A nanobody against thioredoxin, mutation by mutation

The nanobody covers a patch of thioredoxin from Pseudomonadota made up of a tryptophan-bearing loop, the start of the helix that follows it, and two neighbouring stretches of chain. All structures and changes in binding described here are a computational model's predictions, not experimental observations.

Target sequence: MSTLLPLKTLLSHPRLADGPLVVVALCAEWCGTCREFQPLLERIAAAHPDMLTAWADIEDDAEIVGDIDLDSFPTLAIFRHGEALHFGPTLPLEAVLTRLIERISLDGGTTQPIPAEVAALGRWLAG

Starting nanobody: DVQLVESGGGLVQAGGSLRLSCAASGFTFSTTSMYWGRQAPGKGREWVSGIYLNDGSTAYASSVKGRFTISRDNAKNTLYLQMNNLKPEDTALYYCAKEELGLVGVKVYWGQGTQVTVSS

A model of the two together, with the target as the first chain:
């Protein structure tokens, strides 16, 4: 079943070892734009059963993501096999997100520098 | 050109009340979600309350729920925080904030703050 996962539950997810694309949304629950984004991301997760999609709250999940410096909300970090393939803010639009996810699935990500703190999240995901 | 100017802070005894005001200019106040945050000595800034454009709903951090009330007056471009039954742990610099559109997402624009000190 494809659903939006709390970040804290991701390491115990039975499909993580299969090497799926892992999409982590970084947001603040109190932010109005984040509140609008969450149901959109739930639809994306449901539409892509081949990936894992997780929600990270910058306050509630600070033990895991607190070192990541965020300029804007919402922000996505995307991984496969613990390697960060994408990090950056996103427009909260379903078509934009779908195209981004599909491009990364085909091409394997970006040449842009990944901050060390985001790479550390990838290592956390890899165990 | 955006300005958020907080006022109404001061020294108050535990159990007392204060009303904070945030005078806003340089943006369309009535169509913007607004927030209050605070920073206690030696701690990071934390969100306190929000009032949301979409449905006019309000939300509160659990530590202030039932004691604090956020409201807005669109005719005066002013955001308010009514703080009742104040406790020493409410001592902090209180900030007004708004969402600010960035290139791709939103950022939060914070005012300069007004000091609230609650004595026991």
């Amino acid at each position: 079943m494809s659903t939006l996962l709390p970040l804290k539950t991701l390491l115990s997810h039975p499909r993580l070892a299969d090497g799926p694309l892992v999409v982590v949304a970084l947001c603040a629950e109190w932010c109005g734009t984040c509140r609008e984004f969450q149901p959109l991301l739930e639809r994306i997760a449901a539409a892509h059963p081949d990936m894992l999609t997780a929600w990270a709250d910058i306050e509630d999940d600070a033990e895991i993501v607190g070192d990541i410096d965020l300029d804007s909300f919402p922000t996505l970090a995307i991984f496969r096999h613990g390697e960060a393939l994408h990090f950056g803010p996103t427009l909260p639009l379903e078509a934009v997100l779908t195209r981004l996810i599909e491009r990364i699935s085909l091409d394997g990500g970006t040449t842009q520098p990944i901050p060390a703190e985001v790479a550390a999240l990838g290592r956390w995901l890899a165990g | 050109d955006v300005q958020l100017v907080e006022s109404g802070g001061g020294l108050v005894q535990a159990g007392g009340s204060l009303r904070l005001s945030c005078a806003a200019s340089g943006f369309t106040f009535s169509t913007t979600s607004m927030y209050w945050g605070r920073q206690a000595p030696g701690k990071g800034r934390e969100w306190v309350s929000g009032i949301y454009l979409n449905d006019g709903s309000t939300a509160y951090a659990s530590s202030v729920k039932g004691r604090f009330t956020i409201s807005r007056d669109n005719a005066k471009n002013t955001l308010y925080l009514q703080m009742n039954n104040l406790k020493p742990e409410d001592t902090a610099l209180y900030y007004c904030a708004k969402e600010e559109l960035g290139l791709v997402g939103v950022k939060v624009y914070w005012g300069q703050g007004t000091q609230v000190t609650v004595s026991s």

Residues are numbered sequentially along each chain, not by an antibody scheme. At the start, the nanobody's Tyr35, Trp47, Tyr52 and Val108 gather around target Trp30. Its Glu99 hydrogen-bonds to the start of the target helix, while its CDR3 residues 104 to 107 lie along the target stretches around Phe73 and Pro89. Each step mutates the template, the best nanobody so far, and only mutations that improve on it are carried forward.

What does G102L do to CDR3, where Gly102 makes no lasting contact with the target? It is predicted to be deleterious, and the template stands. The variant cannot be placed reliably on the target, so contacts offer no explanation.

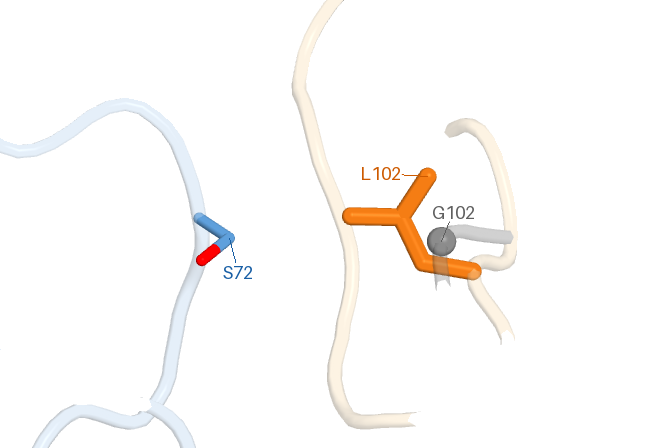
G102L is shown near target Ser72, with the old residue in gray, the new side chain in orange and the target in blue. Throughout, dashed lines are the polar contacts of just the one model drawn; only those that persist from model to model count as bonds in the text.

How does the CDR3 pair E99D+G105R fare? Glu99 rests against target Cys31 and hydrogen-bonds to the backbone of Gly32 and Thr33 and to the Thr33 side chain, while Gly105 grazes target Phe73 and Thr90. The pair is predicted to be strongly deleterious, with no dependable binding arrangement. Aspartate may be too short to reach the helix, or arginine too large for its place.

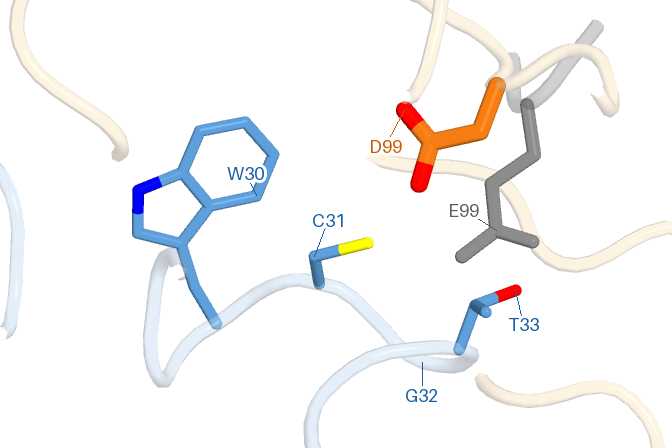
E99D is laid onto the template's pose beside target Trp30, Cys31, Gly32 and Thr33.

What comes of S33N in CDR1, where the serine has no steady partner on the target? The mutation is predicted to be beneficial and joins the template. Asn33 lightly touches target Gly32 and Thr33, while the nanobody's Lys107 loses its contact with target Ser72. The longer polar side chain may fill a little space beside the helix, though the contact is faint.

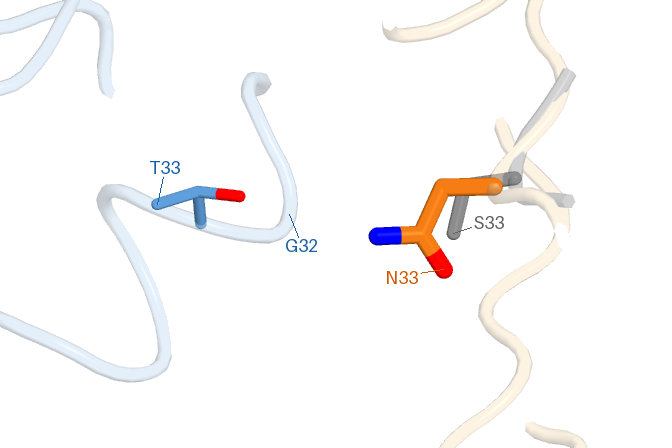
S33N appears with target Gly32 and Thr33.

What if two tyrosines are introduced with N33Y+V106Y? Asn33 brushes target Gly32 and Thr33, and Val106 in CDR3 sits against target Thr33 and Phe73, sharing a backbone hydrogen bond with the latter. The predicted effect is strongly deleterious, and no convincing complex forms. Either ring could crowd the area around target Thr33.

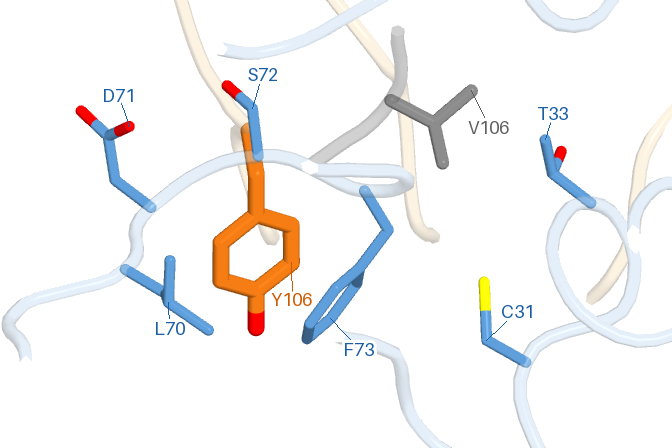
V106Y is overlaid on the template's pose, with target residues including Thr33, Ser72 and Phe73.

How does Y52K affect CDR2? Tyr52 hydrogen-bonds to the backbone of target Trp30 and lies against Gly32 and Arg35. Lysine is predicted to be highly deleterious, leaving the nanobody's position uncertain. It probably suffers from lacking a flat ring and from bringing a positive charge near target Arg35.

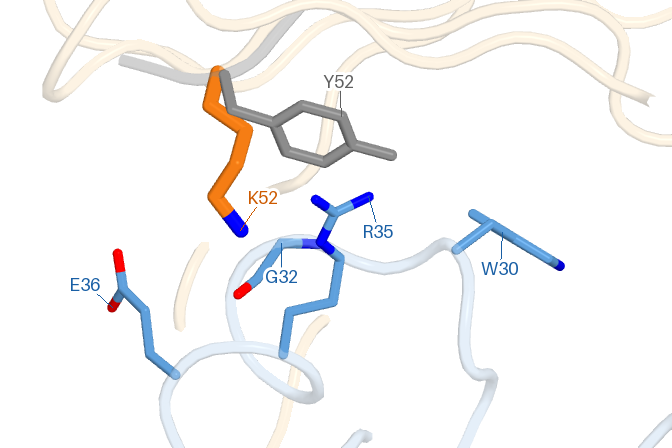
Y52K is laid onto the template's pose among target Trp30, Gly32, Arg35 and Glu36.

What about Y52F+V104I? Tyr52 has the contacts just described, and Val104 in CDR3 nestles against target Pro89, Thr90 and Leu91. Together the mutations are predicted to be strongly deleterious, with no reliable placement. Phenylalanine lacks tyrosine's hydrogen-bonding hydroxyl and isoleucine adds bulk, so either or both may be responsible.

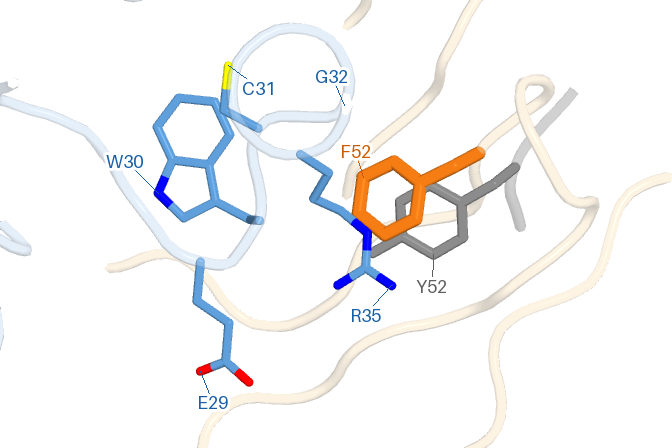
Y52F is shown with target residues including Trp30, Gly32 and Arg35.

Where does G102L+V108I lead? In CDR3, Gly102 still has no steady target contact, while Val108 leans on target Trp30. The combination is predicted to be beneficial, and both mutations join S33N in the template. Ile108 stays against Trp30, Leu102 skims target Asp71 and Ser72, and the nanobody's Lys107 loses contact with Asp71. Isoleucine may cover the tryptophan more fully. However, V108I is never tested alone, and G102L alone was tested without Asn33, so the credit cannot be assigned.

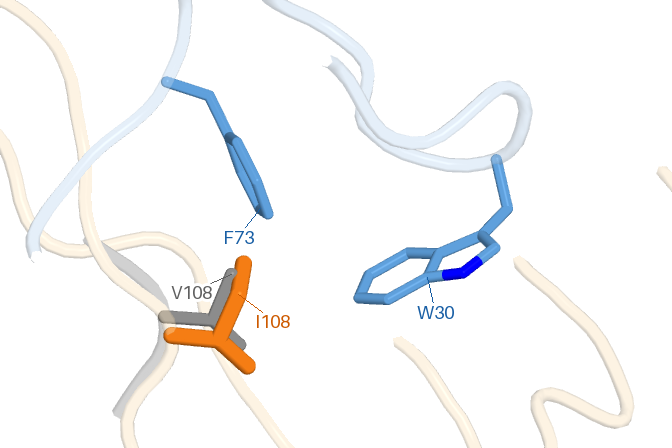
V108I is drawn beside target Trp30 and Phe73.

What happens when G105V adds a side chain where glycine just reaches target Phe73, Pro74 and Thr90? The prediction is strongly deleterious. Val105 presses on target Ser72 and Pro89, and the nanobody's Lys107 gains contacts with target Asp71 and Ser72, including a salt bridge to the aspartate. But its Val104 comes away from target Pro89 and Thr90, suggesting that the new contacts cost the loop a better fit.

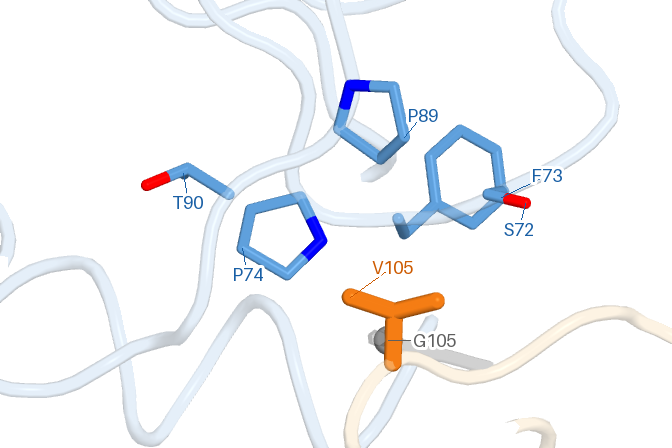
G105V appears among target Ser72, Phe73, Pro74, Pro89 and Thr90.

How does S57L+G105S compare with the template? Ser57 in CDR2 only grazes target Arg35, and Gly105 has the same light contacts as before. This pair is predicted to be deleterious. Leu57 remains at the fringe of Arg35, and Ser105 hydrogen-bonds to target Ser72. That bond may not repay the loss of glycine's compactness and flexibility, although the leucine could also contribute.

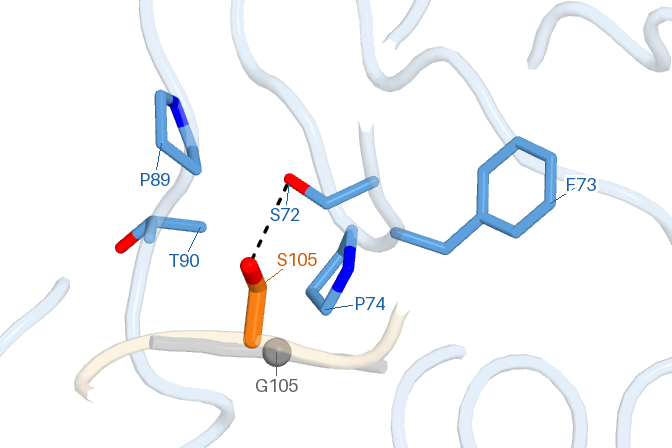
G105S is shown with target Ser72, Phe73, Pro74, Pro89 and Thr90.

What is the effect of A59Q in CDR2, where alanine lightly touches target Arg35? It is predicted to be neutral, so the template keeps Ala59. Glutamine touches Arg35 just as lightly, and the nanobody's framework Trp110 gains a contact with target Trp30. Position 59 is probably too peripheral for this exchange to matter.

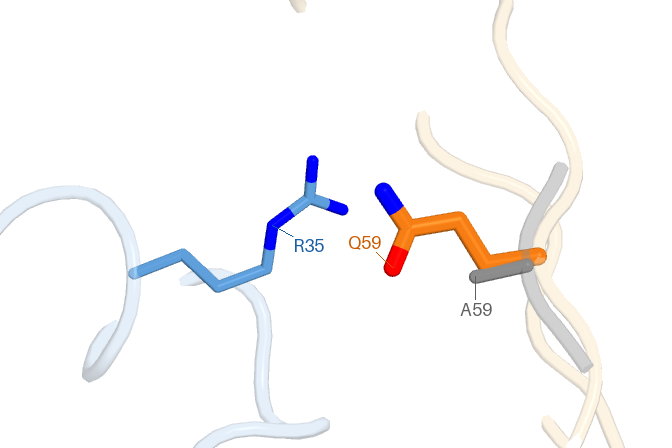
A59Q is drawn next to target Arg35.

What follows from E99Y, at the glutamate that hydrogen-bonds to target Gly32 and Thr33? Tyrosine is predicted to be severely deleterious, and the complex is no longer well defined. A carboxylate suits the free backbone NH groups at the start of a helix, an arrangement that a bulky, uncharged ring is unlikely to reproduce.

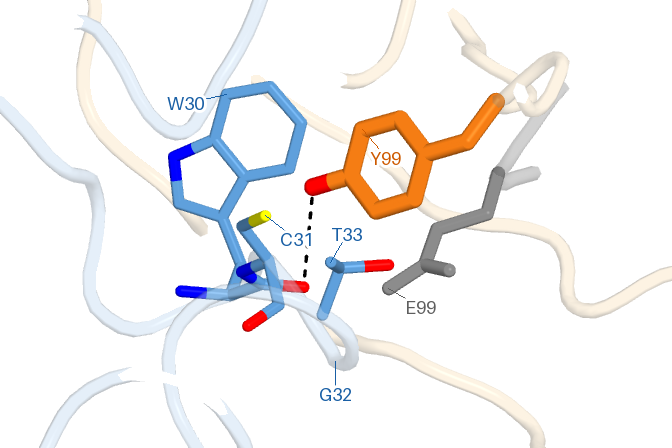
E99Y appears with target Trp30, Cys31, Gly32 and Thr33.

And N54S, at a CDR2 asparagine that now only brushes target Glu36? Its predicted effect is neutral, and it is not kept. Serine makes a similarly faint contact, suggesting that little depends on it. Elsewhere, the nanobody's Leu102 settles against target Ser72 and its Trp110 against target Trp30, with no net gain.

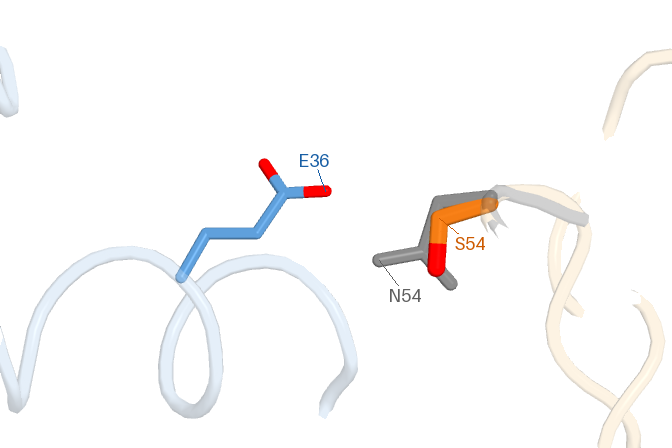
N54S is shown beside target Glu36.

How does an aliphatic side chain perform in Y52L? In the current template, Tyr52 lies against target Trp30, Gly32 and Arg35 and hydrogen-bonds to both the Trp30 backbone and Arg35. Leucine is predicted to be strongly deleterious, giving no trustworthy bound structure. Hydrophobicity alone apparently cannot replace the ring and its hydroxyl.

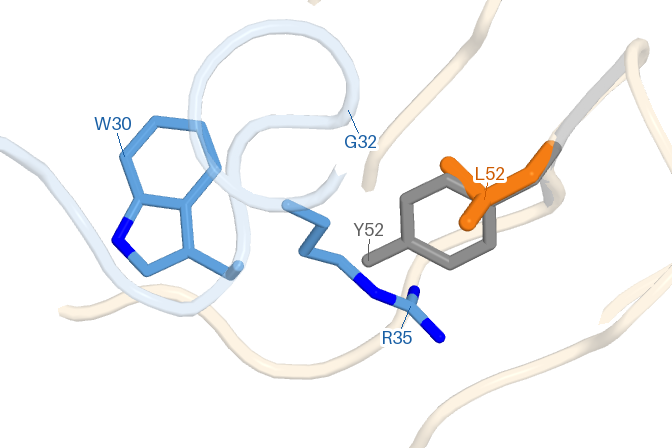
Y52L is overlaid on the template's pose with target Trp30, Gly32 and Arg35.

What does L101P do at a CDR3 leucine with no lasting target contact? Proline is predicted to be beneficial and enters the template. It has no steady contact either. The nanobody's Trp110 meets target Trp30, but that also happens in the neutral steps, so contacts do not explain the gain. Proline may stiffen the loop in a shape suited to binding.

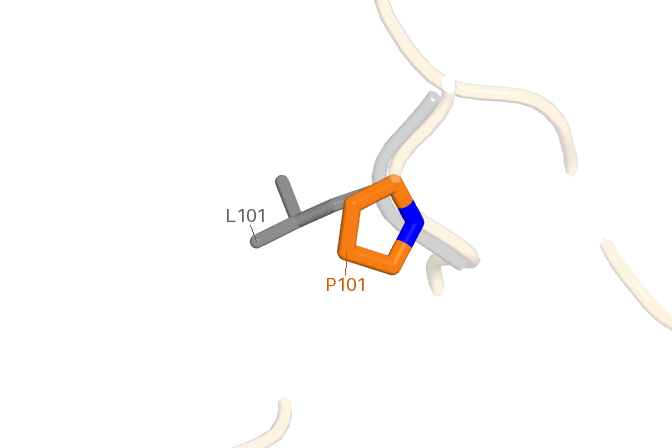
L101P is shown with no target residue close enough to be drawn.

What results from Y52R, with Tyr52 still against target Trp30, Gly32 and Arg35 and bonded to the Trp30 backbone? A strongly deleterious effect is predicted, without a settled binding position. Arginine has a flat end and can donate hydrogen bonds, but its reach differs from tyrosine's and its charge may repel target Arg35.

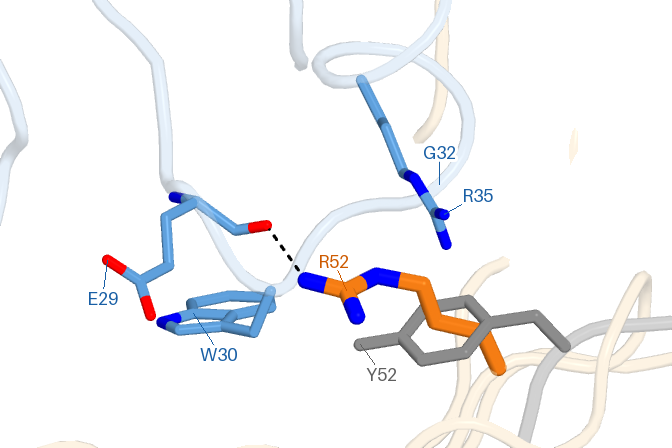
Y52R appears among target Glu29, Trp30, Gly32 and Arg35.

How does the template respond to Y52W+E99K? Tyr52 holds those same contacts, while Glu99 touches target Cys31 and hydrogen-bonds to Gly32 and Thr33. The pair is predicted to be highly deleterious, and no reliable complex emerges. Tryptophan may be too large, and lysine reverses the charge facing the start of the helix, but their effects cannot be separated.

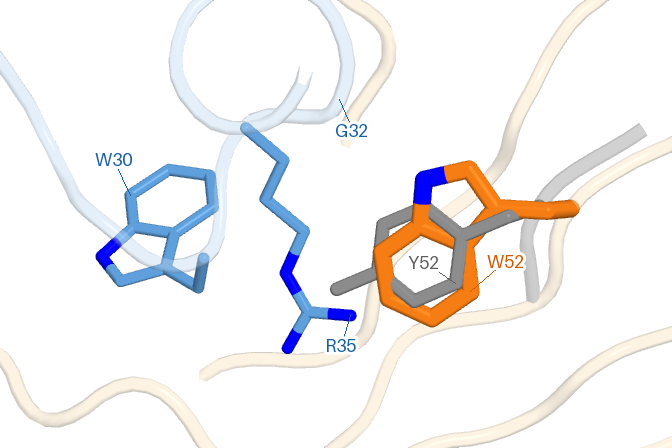
Y52W is laid onto the template's pose near target Trp30, Gly32 and Arg35.

What of Y52Q+G105D? Tyr52 spans target Trp30, Gly32 and Arg35, and Gly105 skims target Phe73, Pro74 and Thr90. This step is predicted to be strongly deleterious, with the nanobody's placement unresolved. Glutamine can hydrogen-bond but gives up the ring, while aspartate may crowd the CDR3 loop; either could account for the loss.

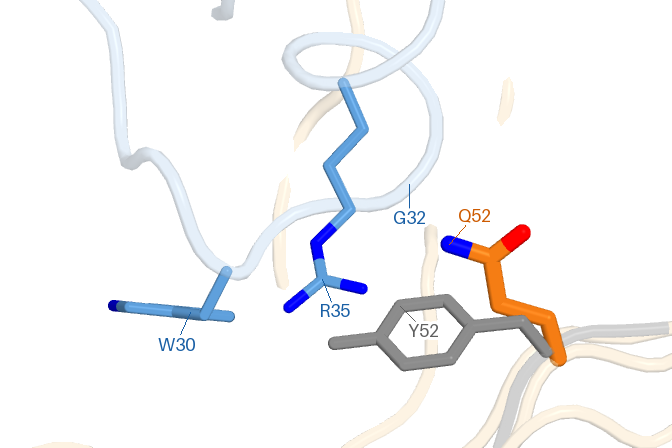
Y52Q is overlaid on the template's pose beside target Trp30, Gly32 and Arg35.

What happens with the adjacent mutations G105S+V106Q? Gly105 lightly touches target Phe73, Pro74 and Thr90, while Val106 rests on target Thr33 and shares a backbone hydrogen bond with Phe73. The pair is predicted to be strongly deleterious. Ser105 finds no steady partner. Gln106 keeps the backbone bond but trades Thr33 for contact with target Pro89 and a hydrogen bond to the Thr90 backbone. The nanobody's Ile108 gains a backbone bond to target Asp71, yet its Tyr35 and Glu99 lose target Cys31 and its Val104 loses target Pro89. The loop seems to shift at the expense of the central contacts.

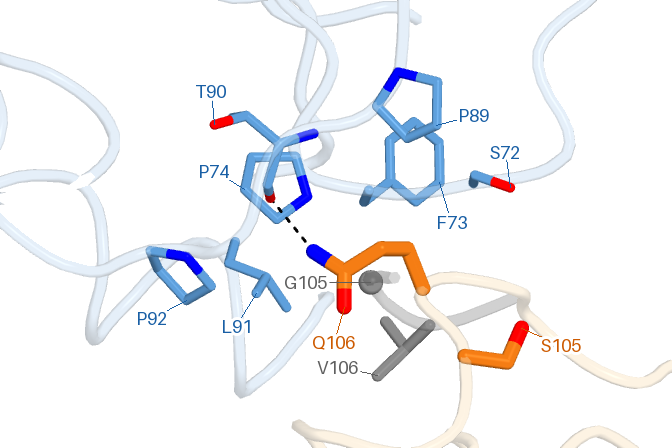
G105S+V106Q is shown with target residues including Ser72, Phe73, Pro89 and Thr90.

The best design of the series carries S33N+L101P+G102L+V108I, a set predicted to be strongly beneficial relative to the start. Confidence in its modelled interface is moderate.

Final nanobody: DVQLVESGGGLVQAGGSLRLSCAASGFTFSTTNMYWGRQAPGKGREWVSGIYLNDGSTAYASSVKGRFTISRDNAKNTLYLQMNNLKPEDTALYYCAKEEPLLVGVKIYWGQGTQVTVSS

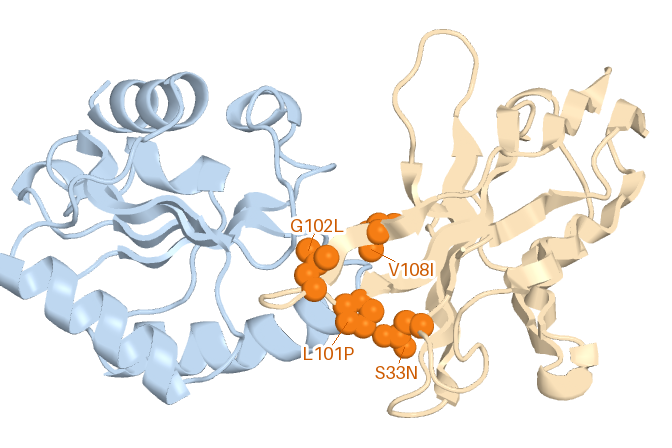
The whole final complex shows the target in pale blue and the nanobody in pale orange, with side chains that differ from the start as orange spheres.

What, then, does this target want from a binder? The predictions favor aromatic and aliphatic side chains around target Trp30, supplied by the nanobody's Tyr35, Trp47, Tyr52, Ile108 and Trp110. They favor tyrosine at position 52, combining a ring with a hydrogen bond to the target backbone, and glutamate at 99, facing target Gly32 and Thr33. Along CDR3 they favor compact residues: Val104 against target Pro89 to Leu91, glycine at 105, and Val106 against target Thr33 with its backbone bonded to Phe73. Asparagine at 33 and proline at 101 also help despite little or no direct contact, as does leucine at 102 paired with isoleucine at 108. The polar substitutions tried at 54 and 59 make little difference.

The predictions argue against replacing Tyr52 or Glu99 and against giving position 105 a side chain. Larger residues at 104 and 106 also look risky, though they are tested only alongside other mutations. Extra hydrogen bonds or a salt bridge are not expected to improve binding when they come at the cost of existing packing.